Designing a nanobody against ferredoxin III

The target is bacterial ferredoxin III: MAEFVTGTTRGGAAWTPKFVESIDQKMCIGCGRCFKVCGRDVLELIGITEDGDIVDAFDDEAEKKVMSVKNAGNCIGCESCGKVCSKNCITHLPQAA

The starting nanobody, numbered sequentially along its chain, is: QVQLVESGGGSVQAGGSLRLSCAASGSDSRFSYMAWFRQAPGKGREGVAVIDDRGYSVDAVKGRFTISQDNAKNTLYLQMNSLKPEDTAMYYCAADQFDFDEEDYWYDEEYDYWGQGTQVTVSS

A model of the two together, with the target as the first chain:
């Protein structure tokens, strides 16, 4: 039995998708490149207050805008979001089968 | 579904002033950055002024242009003073939802939303 969820390329080669696990919001700058490349509604922009509370990205109390995982279940494990992240904020993991 | 529509362009003599407007409409017209770009015939498109949602703004024409938003943030303005013939160009409103890395806000490819442009012509 396969240990992890696997996929097949168009040419028939097996691969192991690595799904988005977390975003290091201390390092994230809110640039949205990950959001733009994904297109699957997996990620969203949020606001972080001075006290560390999560608010709307455009809330007056937001000190910083960062990316967050919104709909993890929409992720297909392509890792494109990690490839475009200049701050290397995004962790991906395979999913148990 | 966001639409940006510029207005206020026209012809003016050198030394004159114009005020450009950009109306934003559509669902969730909230942006981290808005900007004015311009393109003269035969030239590349260049950034002219930038404003963010936190009160930072800057222009690329030595203070002759002032970018601003109204309190409802539905309308972006560009006050253009001391106009010169070299300011003749098509002027575009641009916007983006996200913060930019460093000073990338001067690069037109970073902006997802664009207006159709309004012509400004400055005669000597």
């Amino acid at each position: 039995m396969a240990e992890f969820v696997t996929g097949t390329t168009r040419g028939g080669a097996a691969w192991t998708p690595k799904f988005v696990e977390s975003i290091d919001q201390k390092m994230c700058i809110g640039c949205g490149r990950c959001f733009k490349v994904c297109g699957r509604d997996v990620l969203e922009l949020i606001g972080i207050t001075e006290d560390g509370d999560i608010v709307d990205a455009f809330d007056d109390e937001a000190e910083k805008k960062v990316m967050s995982v919104k709909n993890a279940g929409n992720c297909i494990g392509c890792e494109s979001c990690g490839k475009v992240c200049s701050k290397n904020c995004i962790t991906h993991l395979p999913q148990a089968a | 579904q966001v639409q940006l529509v510029e207005s206020g362009g026209g012809s003016v003599q050198a030394g004159g002033s114009l005020r450009l407007s950009c109306a934003a409409s559509g669902s969730d017209s909230r942006f981290s950055y808005m900007a004015w770009f311009r393109q003269a015939p035969g030239k590349g498109r260049e950034g002219v002024a930038v404003i963010d949602d936190r009160g930072y703004s800057v222009d690329a024409v030595k203070g002759r242009f002032t970018i601003s938003q109204d309190n409802a943030k539905n309308t972006l303005y560009l006050q253009m003073n001391s106009l010169k013939p070299e300011d003749t160009a098509m002027y575009y409103c641009a916007a983006d939802q996200f913060d930019f890395d460093e000073e990338d806000y001067w690069y037109d490819e970073e902006y997802d939303y664009w207006g159709q442009g309004t012509q400004v012509t400055v005669s000597s």

Every structure and effect described here comes from a computer prediction, and none has been confirmed by experiment.

We begin with S32N, in the binder's CDR1. Predicted binding falls sharply relative to the parent sequence, meaning our best design so far. The serine hydrogen bonds to target K65, whereas with asparagine the nanobody cannot be placed reliably at all. Perhaps there is room here only for a small side chain.

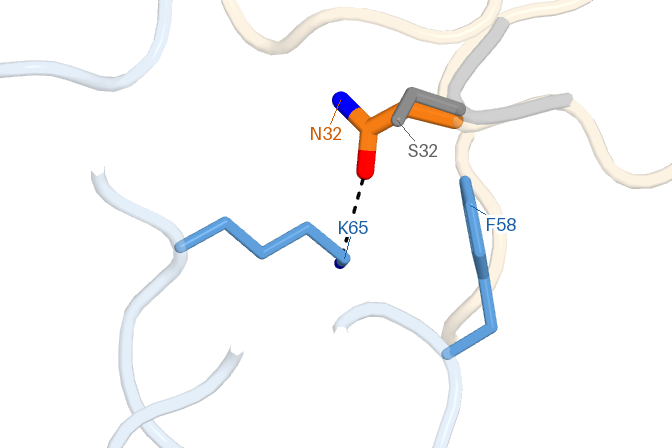
Substitution S32N near F58 and K65, with the old side chain gray, the new one orange and target residues blue. Each close-up shows one of several predicted models, with close polar atoms joined by dashes; the text goes by what most predictions agree on, which may be fewer bonds.

Next, Y111W in CDR3 makes the modelled interaction stronger. Neither ring keeps in contact with the target, and binder D99 actually loses its salt bridge to target K65, so the contacts do not explain the gain. Tryptophan joins the parent sequence.

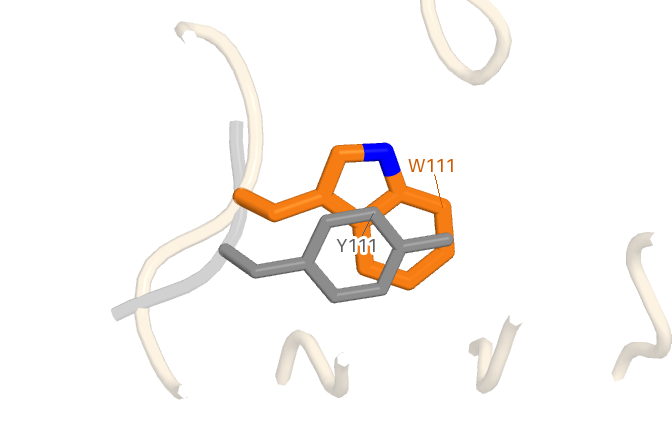
Substitution Y111W, with no target residue close enough to draw.

The CDR3 mutant D101E is predicted to lower affinity. Both acids rest against target I29 and hydrogen bond to S86, but the longer glutamate pairs with target R33 instead of K87. That exchange may suit the loop less well, and aspartate stays.

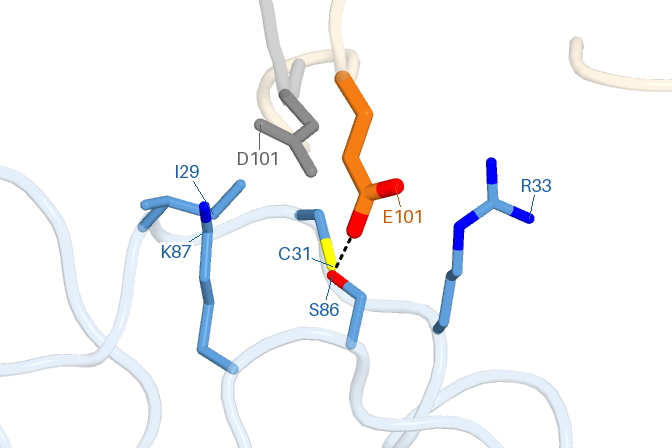
Substitution D101E among target I29, R33, S86 and K87.

When we compare D96E, also in CDR3, with the parent sequence, its computed binding is better. The salt bridge to target K36 persists, although binder D101 gives up its hydrogen bond to target S86. Glutamate's extra methylene may let it meet the helical lysine more comfortably. We carry E96 forward.

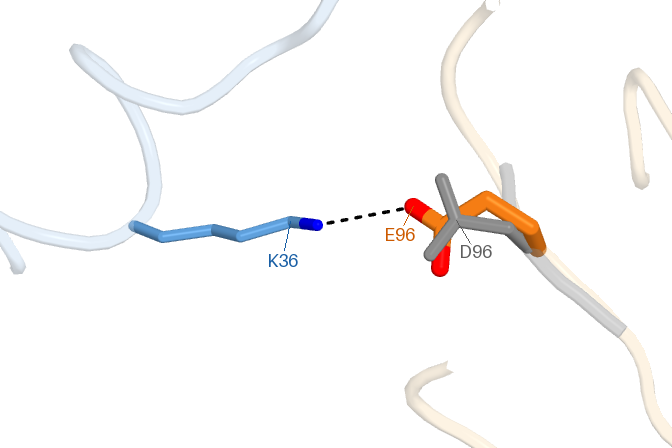
Substitution D96E beside target K36.

With D101A and D112G together in CDR3, binding is expected to decrease. Alanine only grazes target I29 and cannot pair with K87, while glycine loses both the packing and the salt bridge that aspartate had with target K36. Removing acids from this basic surface plausibly hurts, but we cannot divide the cost between the substitutions.

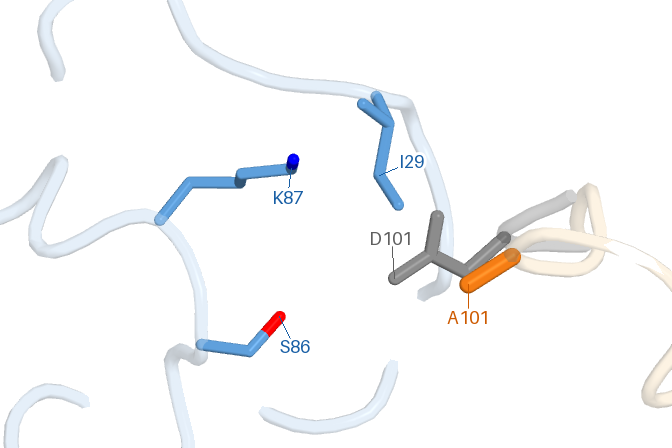
Substitution D101A near target I29, S86 and K87.

Another CDR3 pair, Q97F and D99N, strengthens the predicted interaction. Glutamine only brushed target L45 and F58, and phenylalanine now settles against these hydrophobic side chains. Asparagine keeps the main-chain hydrogen bond to target G30, fits closely against it and adds a hydrogen bond to the backbone of I29. Either substitution could be responsible, and both enter the parent sequence.

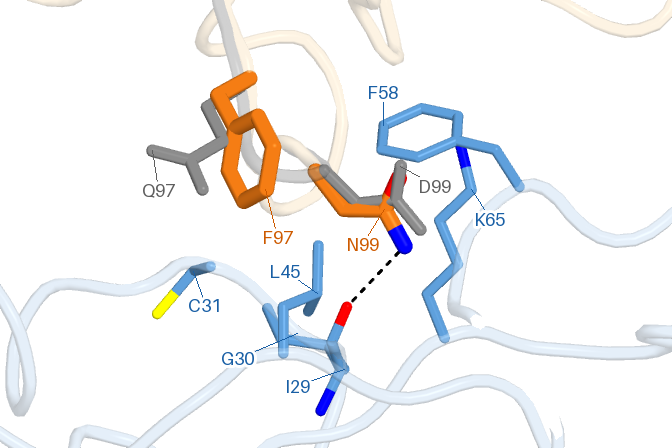
Substitutions Q97F and D99N with target I29, G30, L45 and F58.

Their neighbor is the site of F98L, which is predicted to reduce affinity greatly. The phenylalanine nestles among target C31, G32, F35, K36, L45 and M67. Leucine no longer reaches F35 or M67, and binder E96 loses its bridge to K36, though D101 regains target S86. Being hydrophobic is apparently not enough without the ring's size and shape.

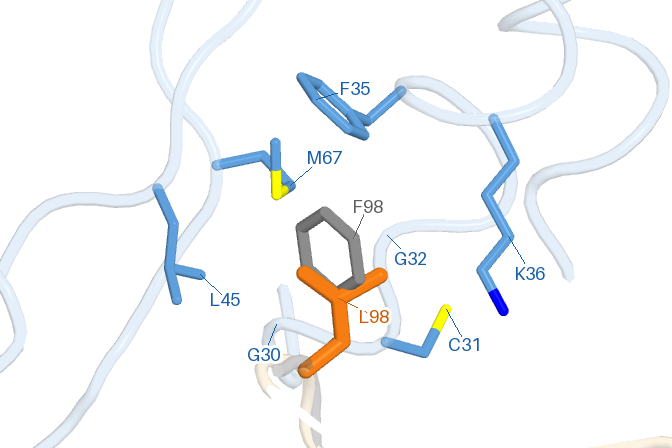
Substitution F98L among target C31, G32, F35, K36, L45 and M67.

At the same position, F98N is also judged far worse than the parent sequence in modelled binding. Of the ring's partners, asparagine retains only target C31 and G32, and the nanobody shifts its position. A small polar amide seems a poor filling for this largely nonpolar pocket.

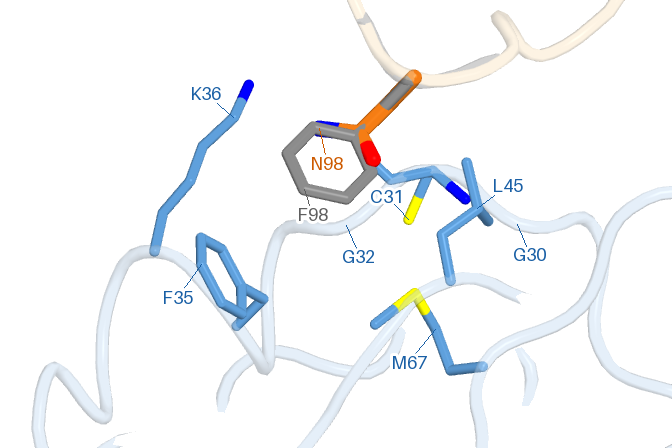
Substitution F98N among target C31, G32, F35, L45 and M67.

Once S32W and F98K are combined, we expect a steep drop in binding. No trustworthy complex emerges, so we cannot say what replaces the serine's bond to target K65 or the ring's packing. Crowding at binder position 32 and a charge in the pocket are both plausible causes.

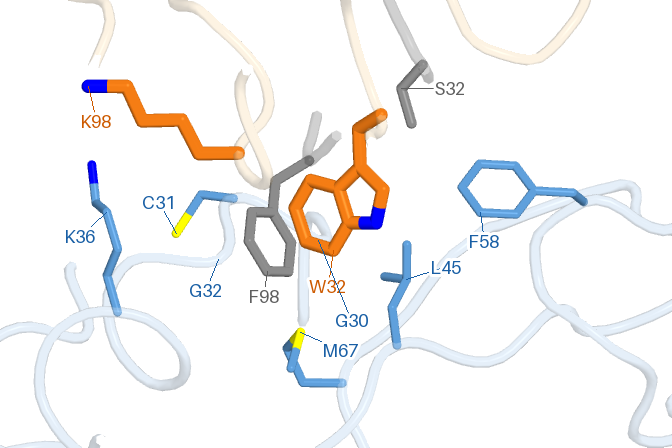
Substitutions S32W and F98K with target G32, K36, L45, F58 and M67.

Returning to position 101, D101Y makes the computed interaction neither stronger nor weaker. Tyrosine still lies against target I29 but gives up the salt bridge to K87. That bridge therefore looks dispensable, at least when a ring takes the acid's place. The parent sequence keeps aspartate.

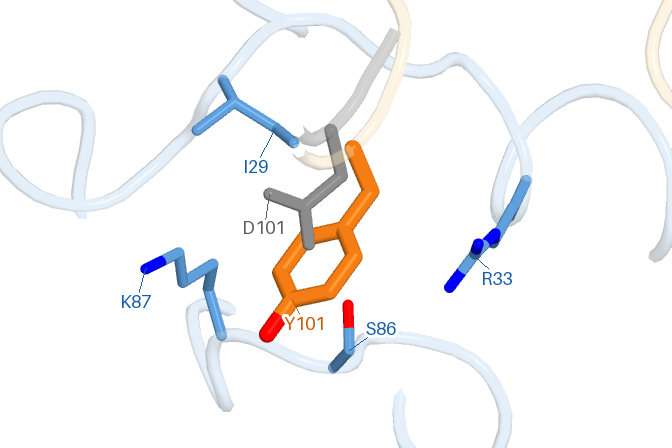
Substitution D101Y near target I29, R33, S86 and K87.

The mutant pairing D53S in CDR2 with N99Y in CDR3 has much lower predicted affinity. Serine loses the salt bridge to target K65. Tyrosine leans on target I29 and K65 and keeps the main-chain bond to G30, but lacks asparagine's bond to I29. Elsewhere, binder R30 swaps target D56 for D60, binder R54 lets go of the backbone of target A62, and D101 picks up target S86. The disturbance is widespread, and we cannot pin it on either substitution alone.

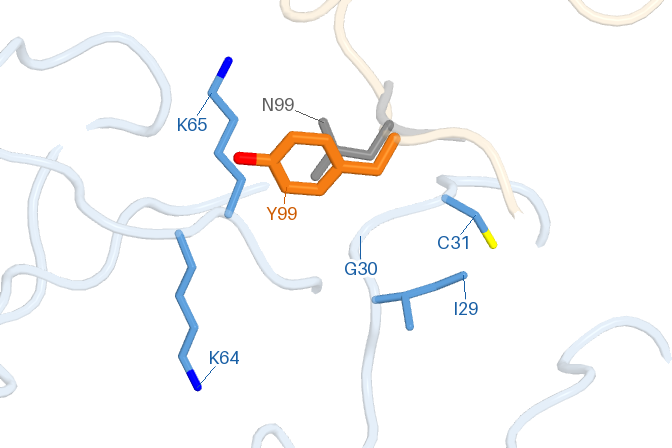
Substitution N99Y near target I29, G30 and K65.

Set against the parent sequence, S32E has far worse modelled binding. Glutamate turns the hydrogen bond with target K65 into a salt bridge, and D101 again reaches target S86. However, binder D53 loses its own bridge to K65, while binder R30 and R54 release target D56 and A62. The longer acid seems to compete with D53 and unsettle its neighbors, which fits a site suited to something small.

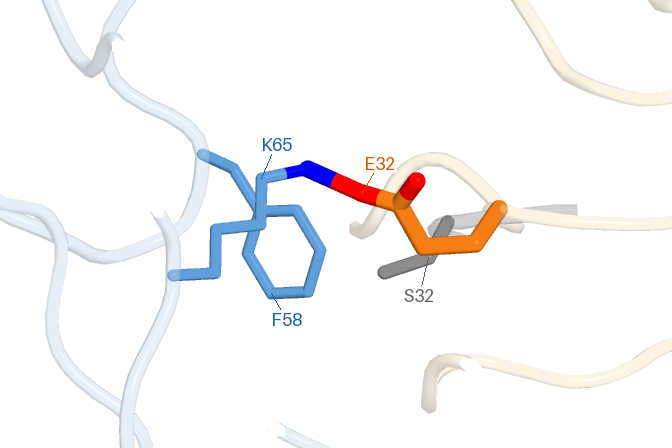
Substitution S32E beside target F58 and K65.

With D108E in CDR3, binding is expected to stay about level. Neither acid has a lasting contact with the target, so the added length probably matters little, and we retain aspartate.

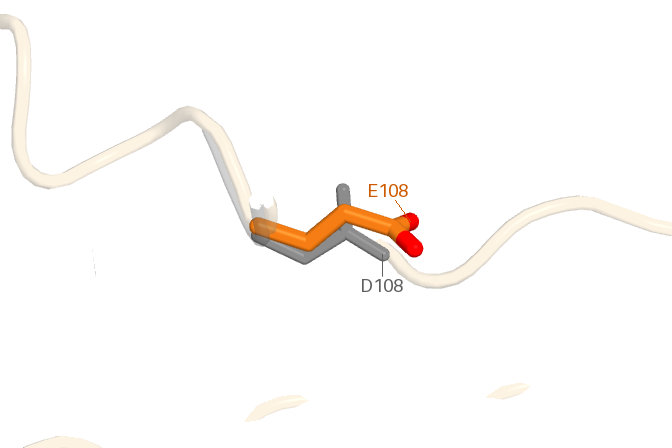
Substitution D108E, with no target residue near enough to show.

Also in CDR3, F100L weakens the predicted interaction. Phenylalanine only skims target I29, and leucine loses even that. Next door, binder D101 comes away from target I29 and K87, suggesting that the ring helps hold this stretch of loop in place.

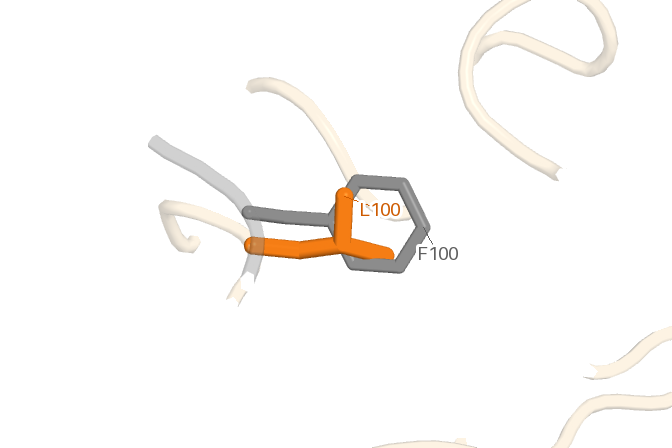
Substitution F100L, with no target residue within drawing range.

The CDR3 mutant E110G is predicted to preserve affinity. Glutamate makes only glancing contact with target R33 and K36, and glycine still brushes K36. An acid that forms no salt bridge apparently contributes little here. With nothing gained, glutamate remains.

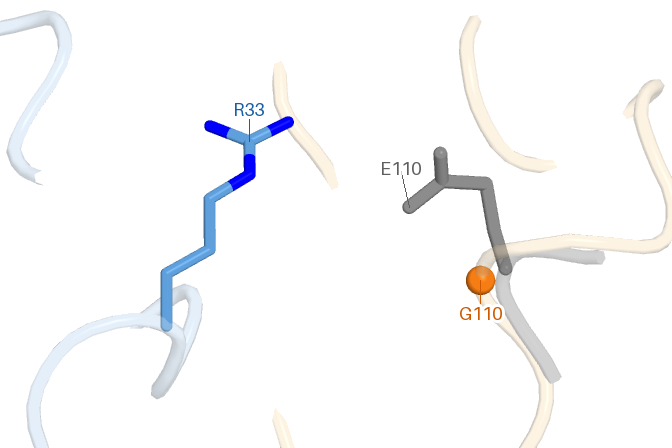
Substitution E110G near target R33.

Now take F98D, whose computed binding is far worse than that of the parent sequence. The ring's contacts give way to no dependable binding arrangement. Aspartate is short and costly to bury, so it probably shares the difficulty of the other replacements in filling the pocket lined by target F35, L45 and M67.

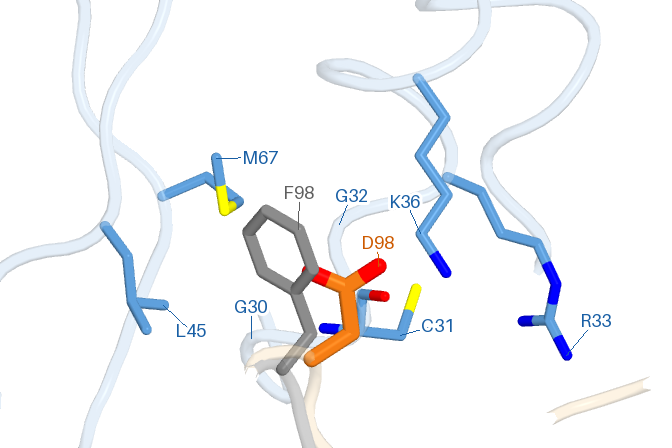
Substitution F98D laid onto the parent's pose, near target C31, G32, K36, L45 and M67.

With D53F in CDR2, we expect binding to decrease. The ring can lie against target K65 but cannot replace aspartate's salt bridge. Since this substitution comes alone, it suggests that the lysine is better met here by an opposite charge.

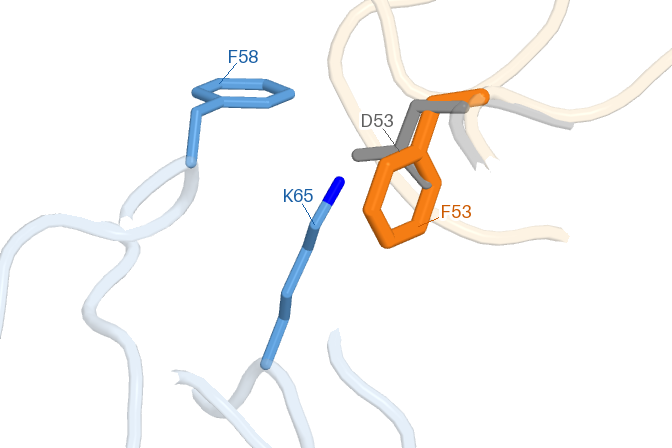
Substitution D53F near target F58 and K65.

In CDR1, R30W makes the modelled interaction weaker. Tryptophan keeps arginine's contact with target F58 but loses the salt bridge to D56, and binder S32 no longer bonds to target K65. Arginine likely suits this spot because it offers both a surface for packing and a positive charge.

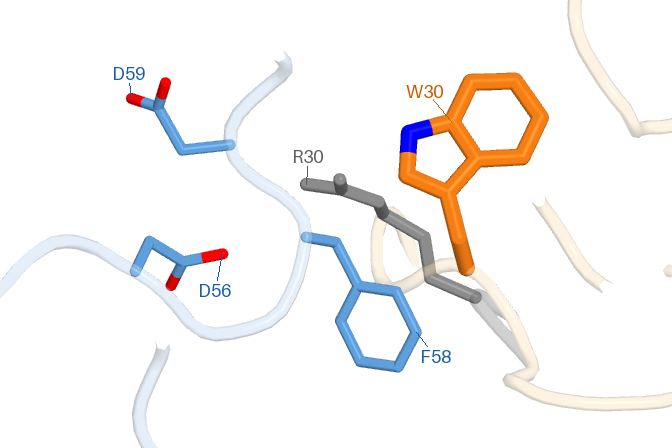
Substitution R30W among target D56, F58 and D59.

Combining R30N with D53N is predicted to lower affinity severely. Binder N30 stays against target F58, hydrogen bonds to the backbone of A57 and uses its own backbone to bond to K65. Yet the salt bridges to target D56 and K65 are gone, N53 finds no stable partner, and binder R54 loses target A62. Neutral hydrogen bonds seem not to compensate for the lost charge pairs, though the two effects cannot be separated.

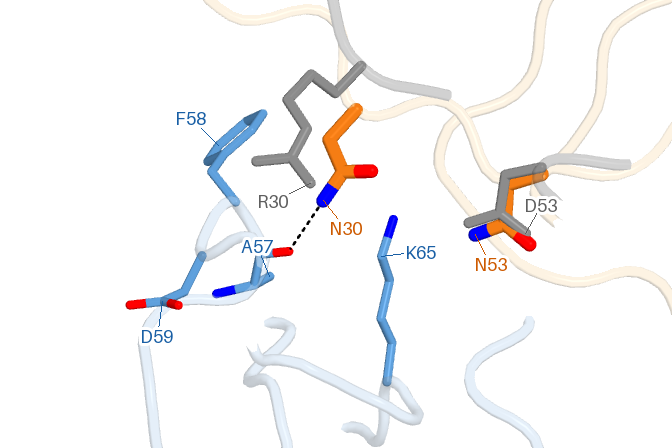
Substitutions R30N and D53N near target A57, F58 and K65, with the old binder laid onto the new pose.

The best design therefore carries D96E, Q97F, D99N and Y111W, all in CDR3. Its interface is modelled with confidence, and it is predicted to bind far better than the starting nanobody.

Its sequence is: QVQLVESGGGSVQAGGSLRLSCAASGSDSRFSYMAWFRQAPGKGREGVAVIDDRGYSVDAVKGRFTISQDNAKNTLYLQMNSLKPEDTAMYYCAAEFFNFDEEDYWYDEEWDYWGQGTQVTVSS

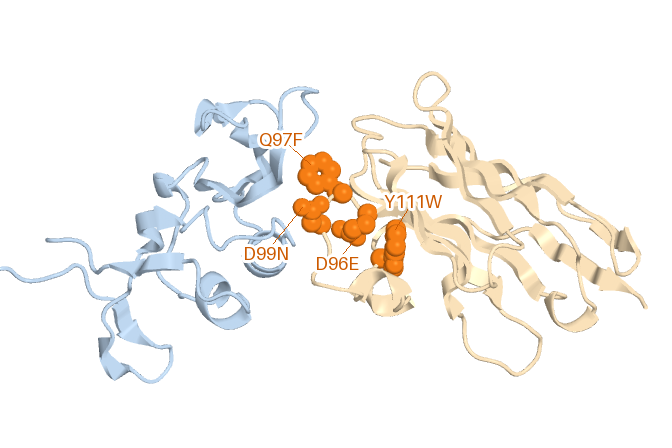
The final complex, with the target pale blue, the binder pale orange and the side chains changed from the start as orange spheres.

So what does this target want? The predictions favor phenylalanine at binder position 98, filling the pocket around target F35, L45 and M67; smaller, polar or charged replacements are best avoided. Beside it, they favor the pairing of F97, against target L45 and F58, with N99, bonded to the backbone of target I29 and G30. Binder F100 and W111 are also preferred, despite little or no direct contact.

Around that core, the predictions favor matched charges: binder E96 and D112 at target K36, binder D53 at target K65, and binder R30 at target D56. Binder D104 pairs with target R33, though it goes untested. Position 101 accepts aspartate or tyrosine against target I29 but does worse with glutamate, while 108 and 110 tolerate the changes tried. Finally, the predictions favor keeping a small serine at binder position 32 and avoiding larger side chains there, even one that offers a new salt bridge.